# Side-chain swaps in a minibinder against a Catenibacterium VWA domain

The binder covers a largely hydrophobic surface of a VWA domain-containing protein from Catenibacterium, spanning one face of a helix, the neighboring strands and nearby loops. It is 67 residues long and meets this surface with its own helix and strands.

Target sequence: MLVIKKMLDRYLAVVDFATHVEVPLNWTDVSSTRGKNKAFEAIKNLKAGGGTNLDAGIKQATSLFLKDAVKQIQKDNRNTVVLTDGTPTYYLKDCEGGCTFLHTHVTIDGITYDLAGDGGEGSEKTVEATSKDANLLKDQSTVYTVCYGAVKDKAYEDGPTVSEFLKGSSQQVVIKHMIQVMLMI

Starting binder sequence: NPDESVSRPERLSDGTLYEFVVGRDANGIYAEVIDLDAEDPEPVPIDSDEDFQNILEVALRFILRFF

Predicted starting complex, target first:
Amino acid sequence: MLVIKKMLDRYLAVVDFATHVEVPLNWTDVSSTRGKNKAFEAIKNLKAGGGTNLDAGIKQATSLFLKDAVKQIQKDNRNTVVLTDGTPTYYLKDCEGGCTFLHTHVTIDGITYDLAGDGGEGSEKTVEATSKDANLLKDQSTVYTVCYGAVKDKAYEDGPTVSEFLKGSSQQVVIKHMIQVMLMI
Amino acid sequence: NPDESVSRPERLSDGTLYEFVVGRDANGIYAEVIDLDAEDPEPVPIDSDEDFQNILEVALRFILRFF
């Protein structure tokens, strides 16, 4: 009975990241047609654009795995598929001296961060912050990264390629022209 | 070589024909966008909401099938 129930219960969440981060689908049981339809409706209105705050996406994904709905699922059955178009151009910092009005903020599950990075180009700090938070996500799930953008470009001047950066941020390497959807299971 | 995969051709807003391949092999999940008109395919920027939606649909269908 218990084994059959685990095989039938499949949870999906969708995280949308640009300059900010949103969760268009919270943990939803997608074993049914109704659940699957909710997932397709959630991605229907997503748009490309803005900056690339992969760090915010990663922090949001990590926070979602701590929810009661899925925390009982063994890590080996948790998966994160990161779909990205290239170099991250933003990251999140702890608010130094408080979260002042002088900075743009991003809030994830009630925790407010300063938005950092220039939004147009990658930087060593952006790659380092994103990689640090990707290591924390790896404690919660198997992480797959898929890039549909310029994988041969440098993540920043004198830095790794986007491909090299993504390989360091996941347990599995997906090589080739890629489609990515930021999903969590 | 993929053990399992899903693919279908998609036409982007600039008229370029792509095949979206999402699959799983011994190394994990992969996704591939193949420019059917190119000899040495390069990633193409997504510059319309329709192209973005096509990529998201293929990836979601793959995830729902294999996870």
């Amino acid at each position: 009975m218990l084994v059959i129930k685990k095989m039938l219960d499949r949870y999906l969440a969708v995280v949308d990241f640009a300059t900010h981060v949103e969760v268009p689908l919270n943990w939803t049981d997608v074993s049914s047609t109704r659940g699957k339809n909710k997932a397709f409706e959630a991605i229907k209105n997503l748009k490309a654009g803005g900056g690339t705050n992969l760090d915010a996406g990663i922090k949001q994904a990590t926070s979602l795995f701590l929810k009661d709905a899925v925390k009982q699922i063994q890590k080996d059955n948790r998966n994160t598929v990161v779909l990205t178009d290239g170099t991250p151009t933003y990251y999140l910092k702890d608010c130094e001296g408080g979260c002042t009005f002088l900075h743009t903020h991003v809030t994830i599950d009630g925790i407010t961060y300063d938005l950092a990075g220039d939004g147009g180009e990658g930087s060593e700090k952006t790659v380092e912050a994103t990689s640090k938070d990707a290591n924390l996500l790896k404690d919660q799930s198997t992480v797959y990264t898929v890039c549909y953008g310029a994988v041969k470009d440098k993540a920043y001047e004198d830095g790794p390629t986007v491909s090299e950066f993504l390989k360091g941020s996941s347990q599995q390497v997906v090589i080739k022209h890629m489609i990515q959807v930021m999903l969590m299971i | 070589n993929p053990d399992e995969s899903v693919s279908r051709p998609e036409r982007l807003s600039d008229g370029t024909l792509y095949e979206f391949v999402v699959g799983r092999d011994a190394n994990g999940i992969y996704a591939e966008v193949i420019d059917l008109d190119a000899e040495d395919p390069e990633p193409v920027p997504i510059d319309s909401d329709e192209d973005f939606q096509n990529i998201l649909e293929v990836a979601l269908r793959f995830i729902l099938r294999f996870f």

All structures, and all judgments of whether a swap helps, harms or preserves binding, come from computation rather than measurement.

## The binder helix and its surroundings

With G28I and Q53S in place, the binder is predicted to match the starting design, which is retained. Loop residue G28 only grazes target Q172, whereas isoleucine rests against target K167. In the helix, Q53 hydrogen-bonds to the target backbone at I43, K44 and L46, and serine keeps only the K44 bond. The binder repositions, forming a salt bridge from its D49 to target K47 and losing the backbone bond from its F67 to target R10. These gains and losses may offset one another.

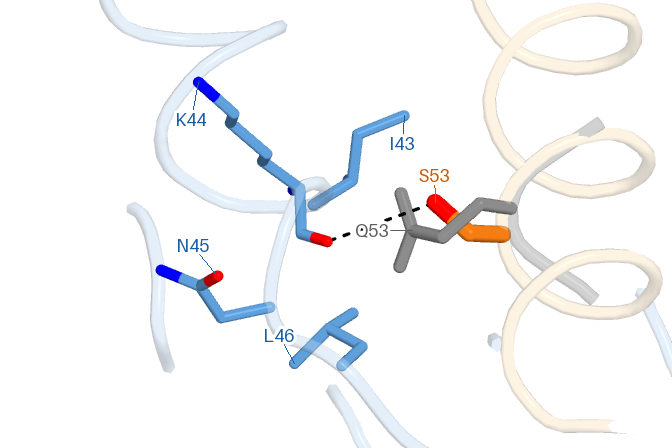
Q53S beside target I43, K44, N45 and L46, with the old side chain gray, the new one orange and target residues blue. Here and below, any dashes link polar atoms that lie close in one sampled model; some don't hold up in repeat predictions, and the text doesn't count them.

The E57M mutant is a worse predicted binder than the starting design and is set aside. E57 lies at the fringe of target F40 and I43, and the mutant has no reliable modelled placement. Such light contacts do not explain the loss, although glutamate may suit this edge because target K44 is nearby.

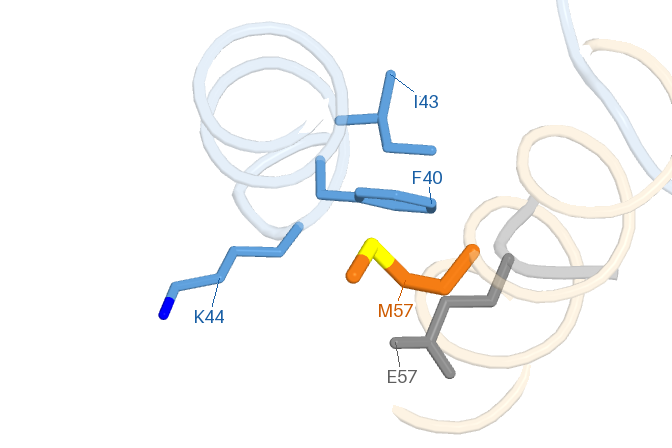
E57M near target F40, I43 and K44.

V58S leaves predicted binding about unchanged and is not adopted. Neither side chain at this helix position makes a persistent target contact. The binder moves and its I63 loses touch with target V81, at no evident overall cost.

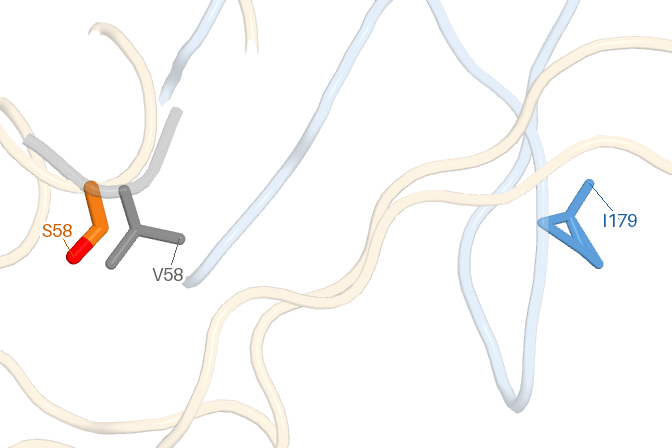
V58S with target I179.

The computed effect of I63Q, judged against the starting design, is a large reduction in binding. I63 sits against target V81 and L183, and its backbone hydrogen-bonds to target R10. With glutamine, no dependable complex emerges. A polar amide is probably a poor substitute for hydrocarbon among these nonpolar side chains, so isoleucine stays.

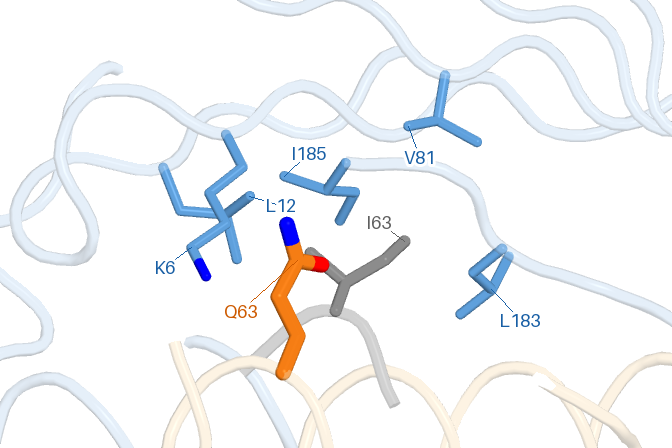
I63Q among target K6, L12, V81, L183 and I185.

The binder is next altered by Q53D and L64E. Its predicted grip is greatly loosened, and the pair is rejected. Q53 donates hydrogen bonds to the target backbone, which an aspartate side chain normally cannot do. L64 nestles among target V30, K36 and F40, where glutamate would put a charge against nonpolar groups. Either swap could be responsible, and the mutant's placement is too uncertain to give new contacts.

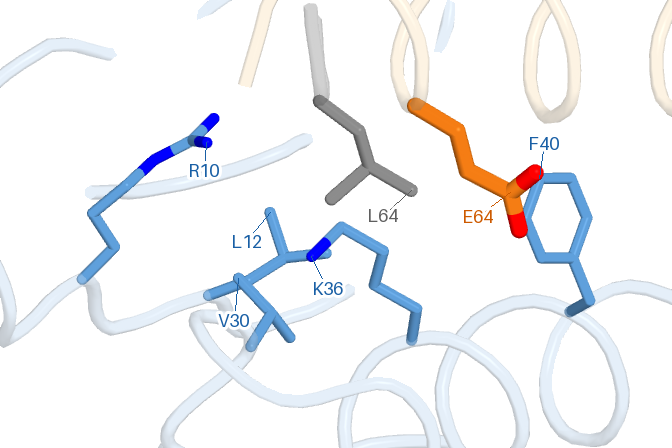
L64E, overlaid on the earlier pose, with target R10, L12, V30, K36 and F40.

## Contacts along the target helix and strands

A31F with F67Q, set against the starting design, gives weaker predicted binding and is dropped. A31, in the binder's third strand, touches target V146, while terminal F67 makes a backbone hydrogen bond to target R10. A ring at position 31 may crowd the target strand, and glutamine at 67 removes aromatic surface. No trustworthy arrangement is found, and the two effects cannot be separated.

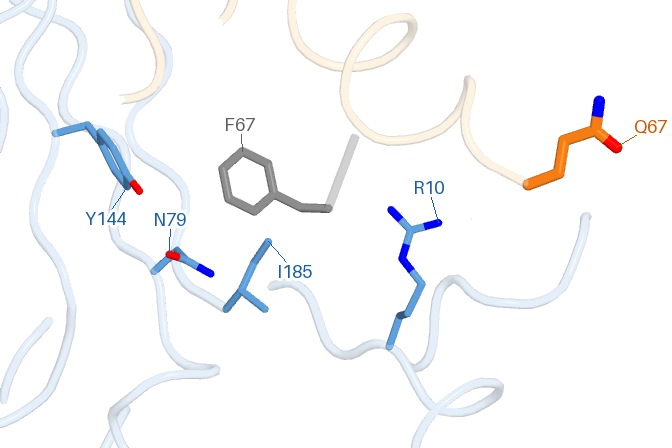
F67Q, overlaid on the earlier pose, with target R10, N79, Y144 and I185.

With E32I and L64S in place, the binder is predicted to fall far short of the starting design, which stands. Strand residue E32 has no lasting target contact, whereas serine at 64 is too small and polar to replace leucine against target V30, K36 and F40. The mutant cannot be placed with confidence. L64S is the likelier cause, though it is not tested alone.

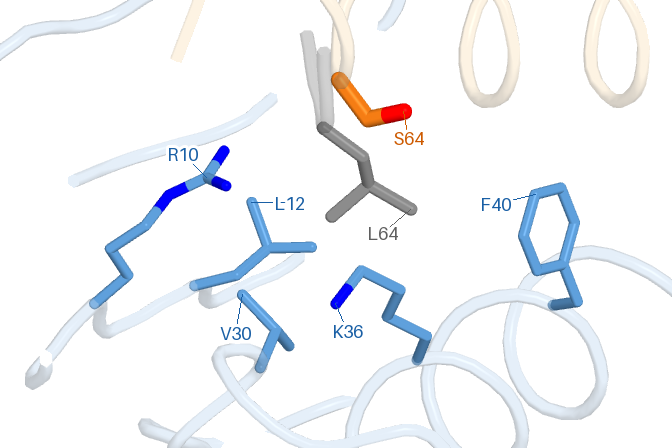
L64S, overlaid on the earlier pose, with target R10, L12, V30, K36 and F40.

The L60E mutant is a far worse predicted binder than the starting design and is discarded. L60 lies on the target helix across A39, F40 and I43, and with glutamate the modelled complex is unreliable. Burying a carboxylate on this nonpolar patch probably costs it its water without supplying a suitable partner.

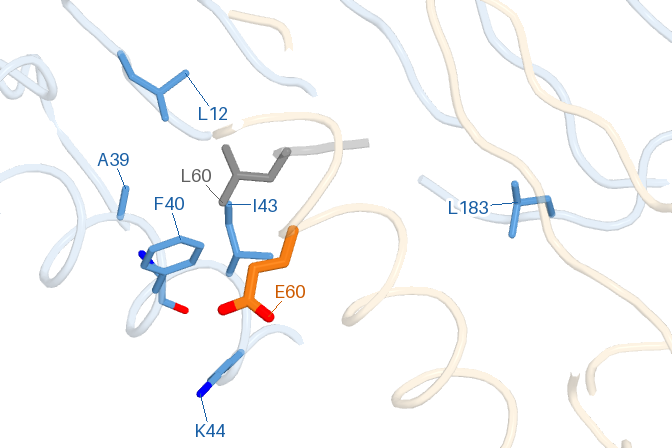
L60E with target L12, A39, F40, I43, K44 and L183.

R65E greatly strengthens predicted binding, and this mutant becomes the best design so far. Neither arginine nor glutamate at this helix position holds a contact with the target. The binder does settle differently, bringing its I29 against target V81 and V146. Reversing the charge may ease long-range repulsion from target R10 and K36, but no direct contact at position 65 explains the gain.

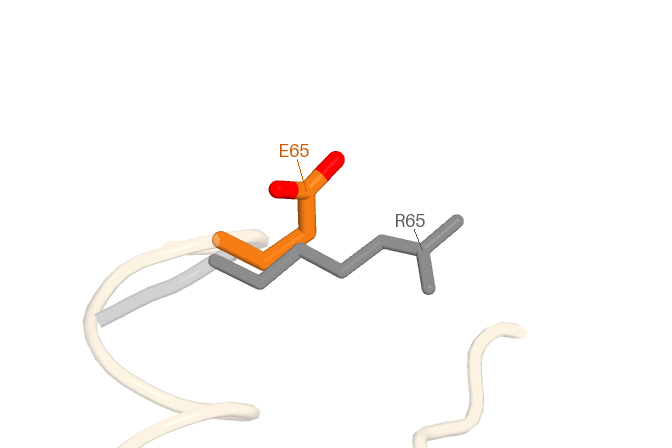
R65E, with no target residue close enough to be drawn.

## The binder's third strand and flanking loops

The effect of N27L, judged against the R65E design, is a large predicted reduction in binding. Loop residue N27 brushes target Q172, V173 and V174, and leucine brushes only target Q171. As the binder moves, its I29 loses target V81 and V146, and its I63 loses target L183. Asparagine, which is kept, often stabilizes turns and may help position the adjoining strand.

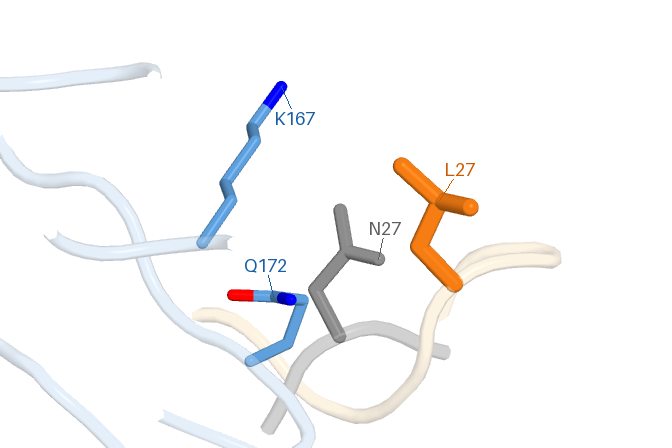
N27L near target K167 and Q172, with the old binder overlaid on the new pose.

The binder is then altered by I29F and V44I. Its computed hold on the target is much weakened, so neither swap is kept. Phenylalanine at 29 meets the same target residues as isoleucine: V81, Y144 and V146. Loop position 44 merely trades a glancing contact with target H177 for one with target Y148. The ring may fit less well than a branched chain, but the contacts do not account for the loss.

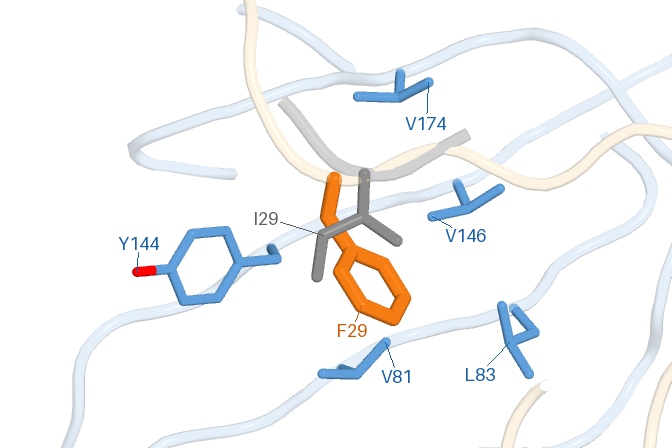
I29F with target V81, L83, Y144, V146 and V174.

I46V with Q53R, compared with the R65E design, gives roughly equivalent predicted binding and is not carried forward. Valine at loop position 46 retains target Y148 but loses target H177. Arginine at 53 gives up glutamine's hydrogen bond to the target L46 backbone and comes near the like charge of target K47. The binder adjusts its seating and appears to tolerate both swaps.

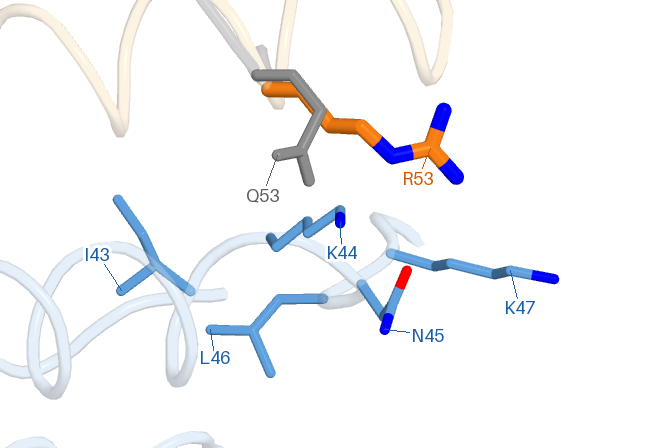
Q53R beside target I43, K44, N45, L46 and K47.

## Packing across the target strands and helix

With I29A and I63M in place, the binder is predicted to perform far below the R65E design, which remains the best so far. Alanine at 29 keeps target Y144 but loses V81 and V146, instead touching target V173 and making a backbone hydrogen bond to target S170. Methionine at 63 keeps target V81 but exchanges L183 and I185 for M182. Both swaps remove branched side chains from the target strands, probably loosening the fit, though their shares are unknown.

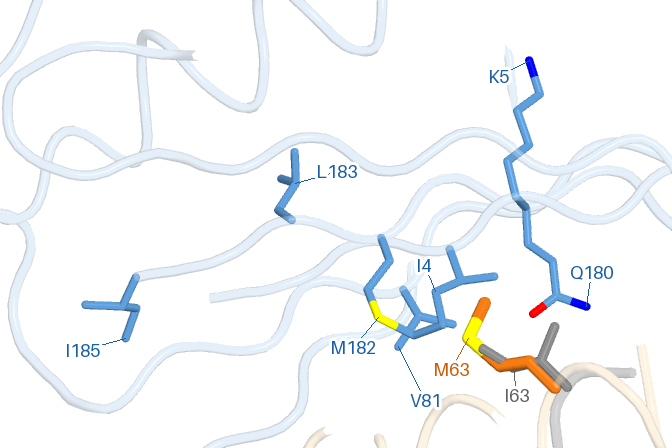
I63M with target I4, K5, V81, Q180, M182, L183 and I185.

The Y18R and F52W mutant is a better predicted binder than the R65E design and replaces it as the best so far. Strand position 18 has no stable target contact before or after. F52 touches target A48 and I179, while the larger tryptophan spans target M178, I179 and V181 and hydrogen-bonds to the I179 backbone, plausibly through its ring NH. Binder I29 and A31 also gain backbone-to-backbone bonds with target C147, although binder L56 loses target L46. The contacts point to F52W, but no mutant isolates it.

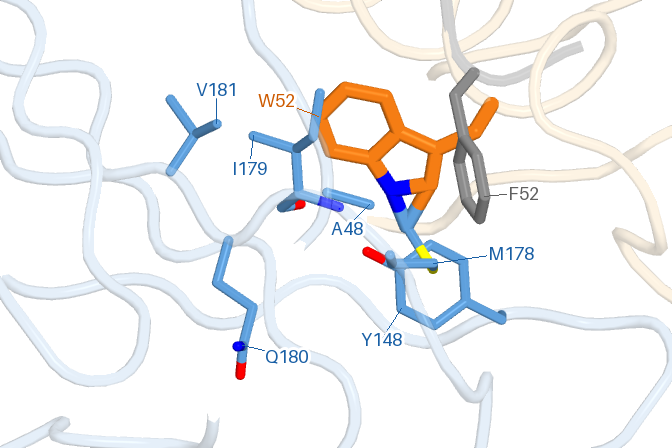
F52W with target A48, Y148, M178, I179, Q180 and V181.

E32G with L64V sharply weakens predicted binding relative to the best design so far, and both are rejected. Position 32 still has no regular target contact. The shorter valine at 64 keeps target K36 but loses V30, F40 and the backbone bond to R10. The binder is displaced, and its I29 and A31 lose their bonds to target C147. Glycine may destabilize the strand, and valine may underfill leucine's site while suiting a helix less well.

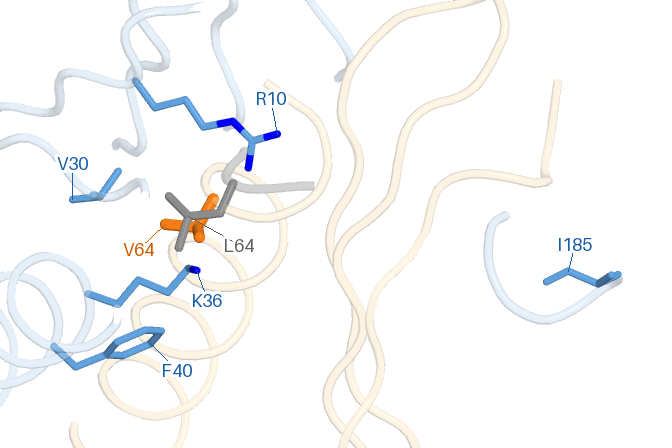
L64V with target R10, V30, K36, F40 and I185.

## The complex and its interface

The best design overall carries Y18R, F52W and R65E. It is predicted to bind far better than the start, with a confidently modelled interface.

Final binder sequence: NPDESVSRPERLSDGTLREFVVGRDANGIYAEVIDLDAEDPEPVPIDSDEDWQNILEVALRFILEFF

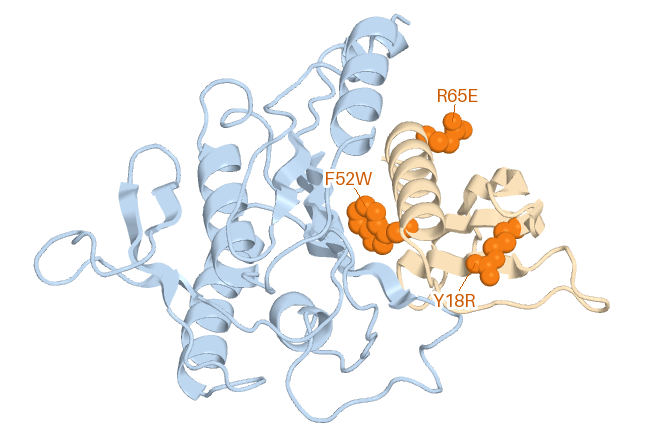
The whole final complex, with the target pale blue, the binder pale orange and side chains that differ from the start as orange spheres.

The predictions favor a hydrophobic binder helix, with leucine at 60 against target A39, F40 and I43, isoleucine at 63 against V81, L183 and I185, and leucine at 64 against V30, K36 and F40. Positions 60 and 63 have single-swap support, while the case for 64 rests on paired swaps. Paired swaps also favor tryptophan at 52, beside target M178, I179 and V181, and isoleucine at 29 with a small residue at 31, where the binder strand pairs with target C147.

At the periphery, the predictions favor N27, E57 and E65, and suggest some latitude at binder positions 28, 46, 53 and 58. They argue against polar or charged side chains at 60, 63 and 64, against shortening L64, and against swaps that pull the binder's third strand away from the target's.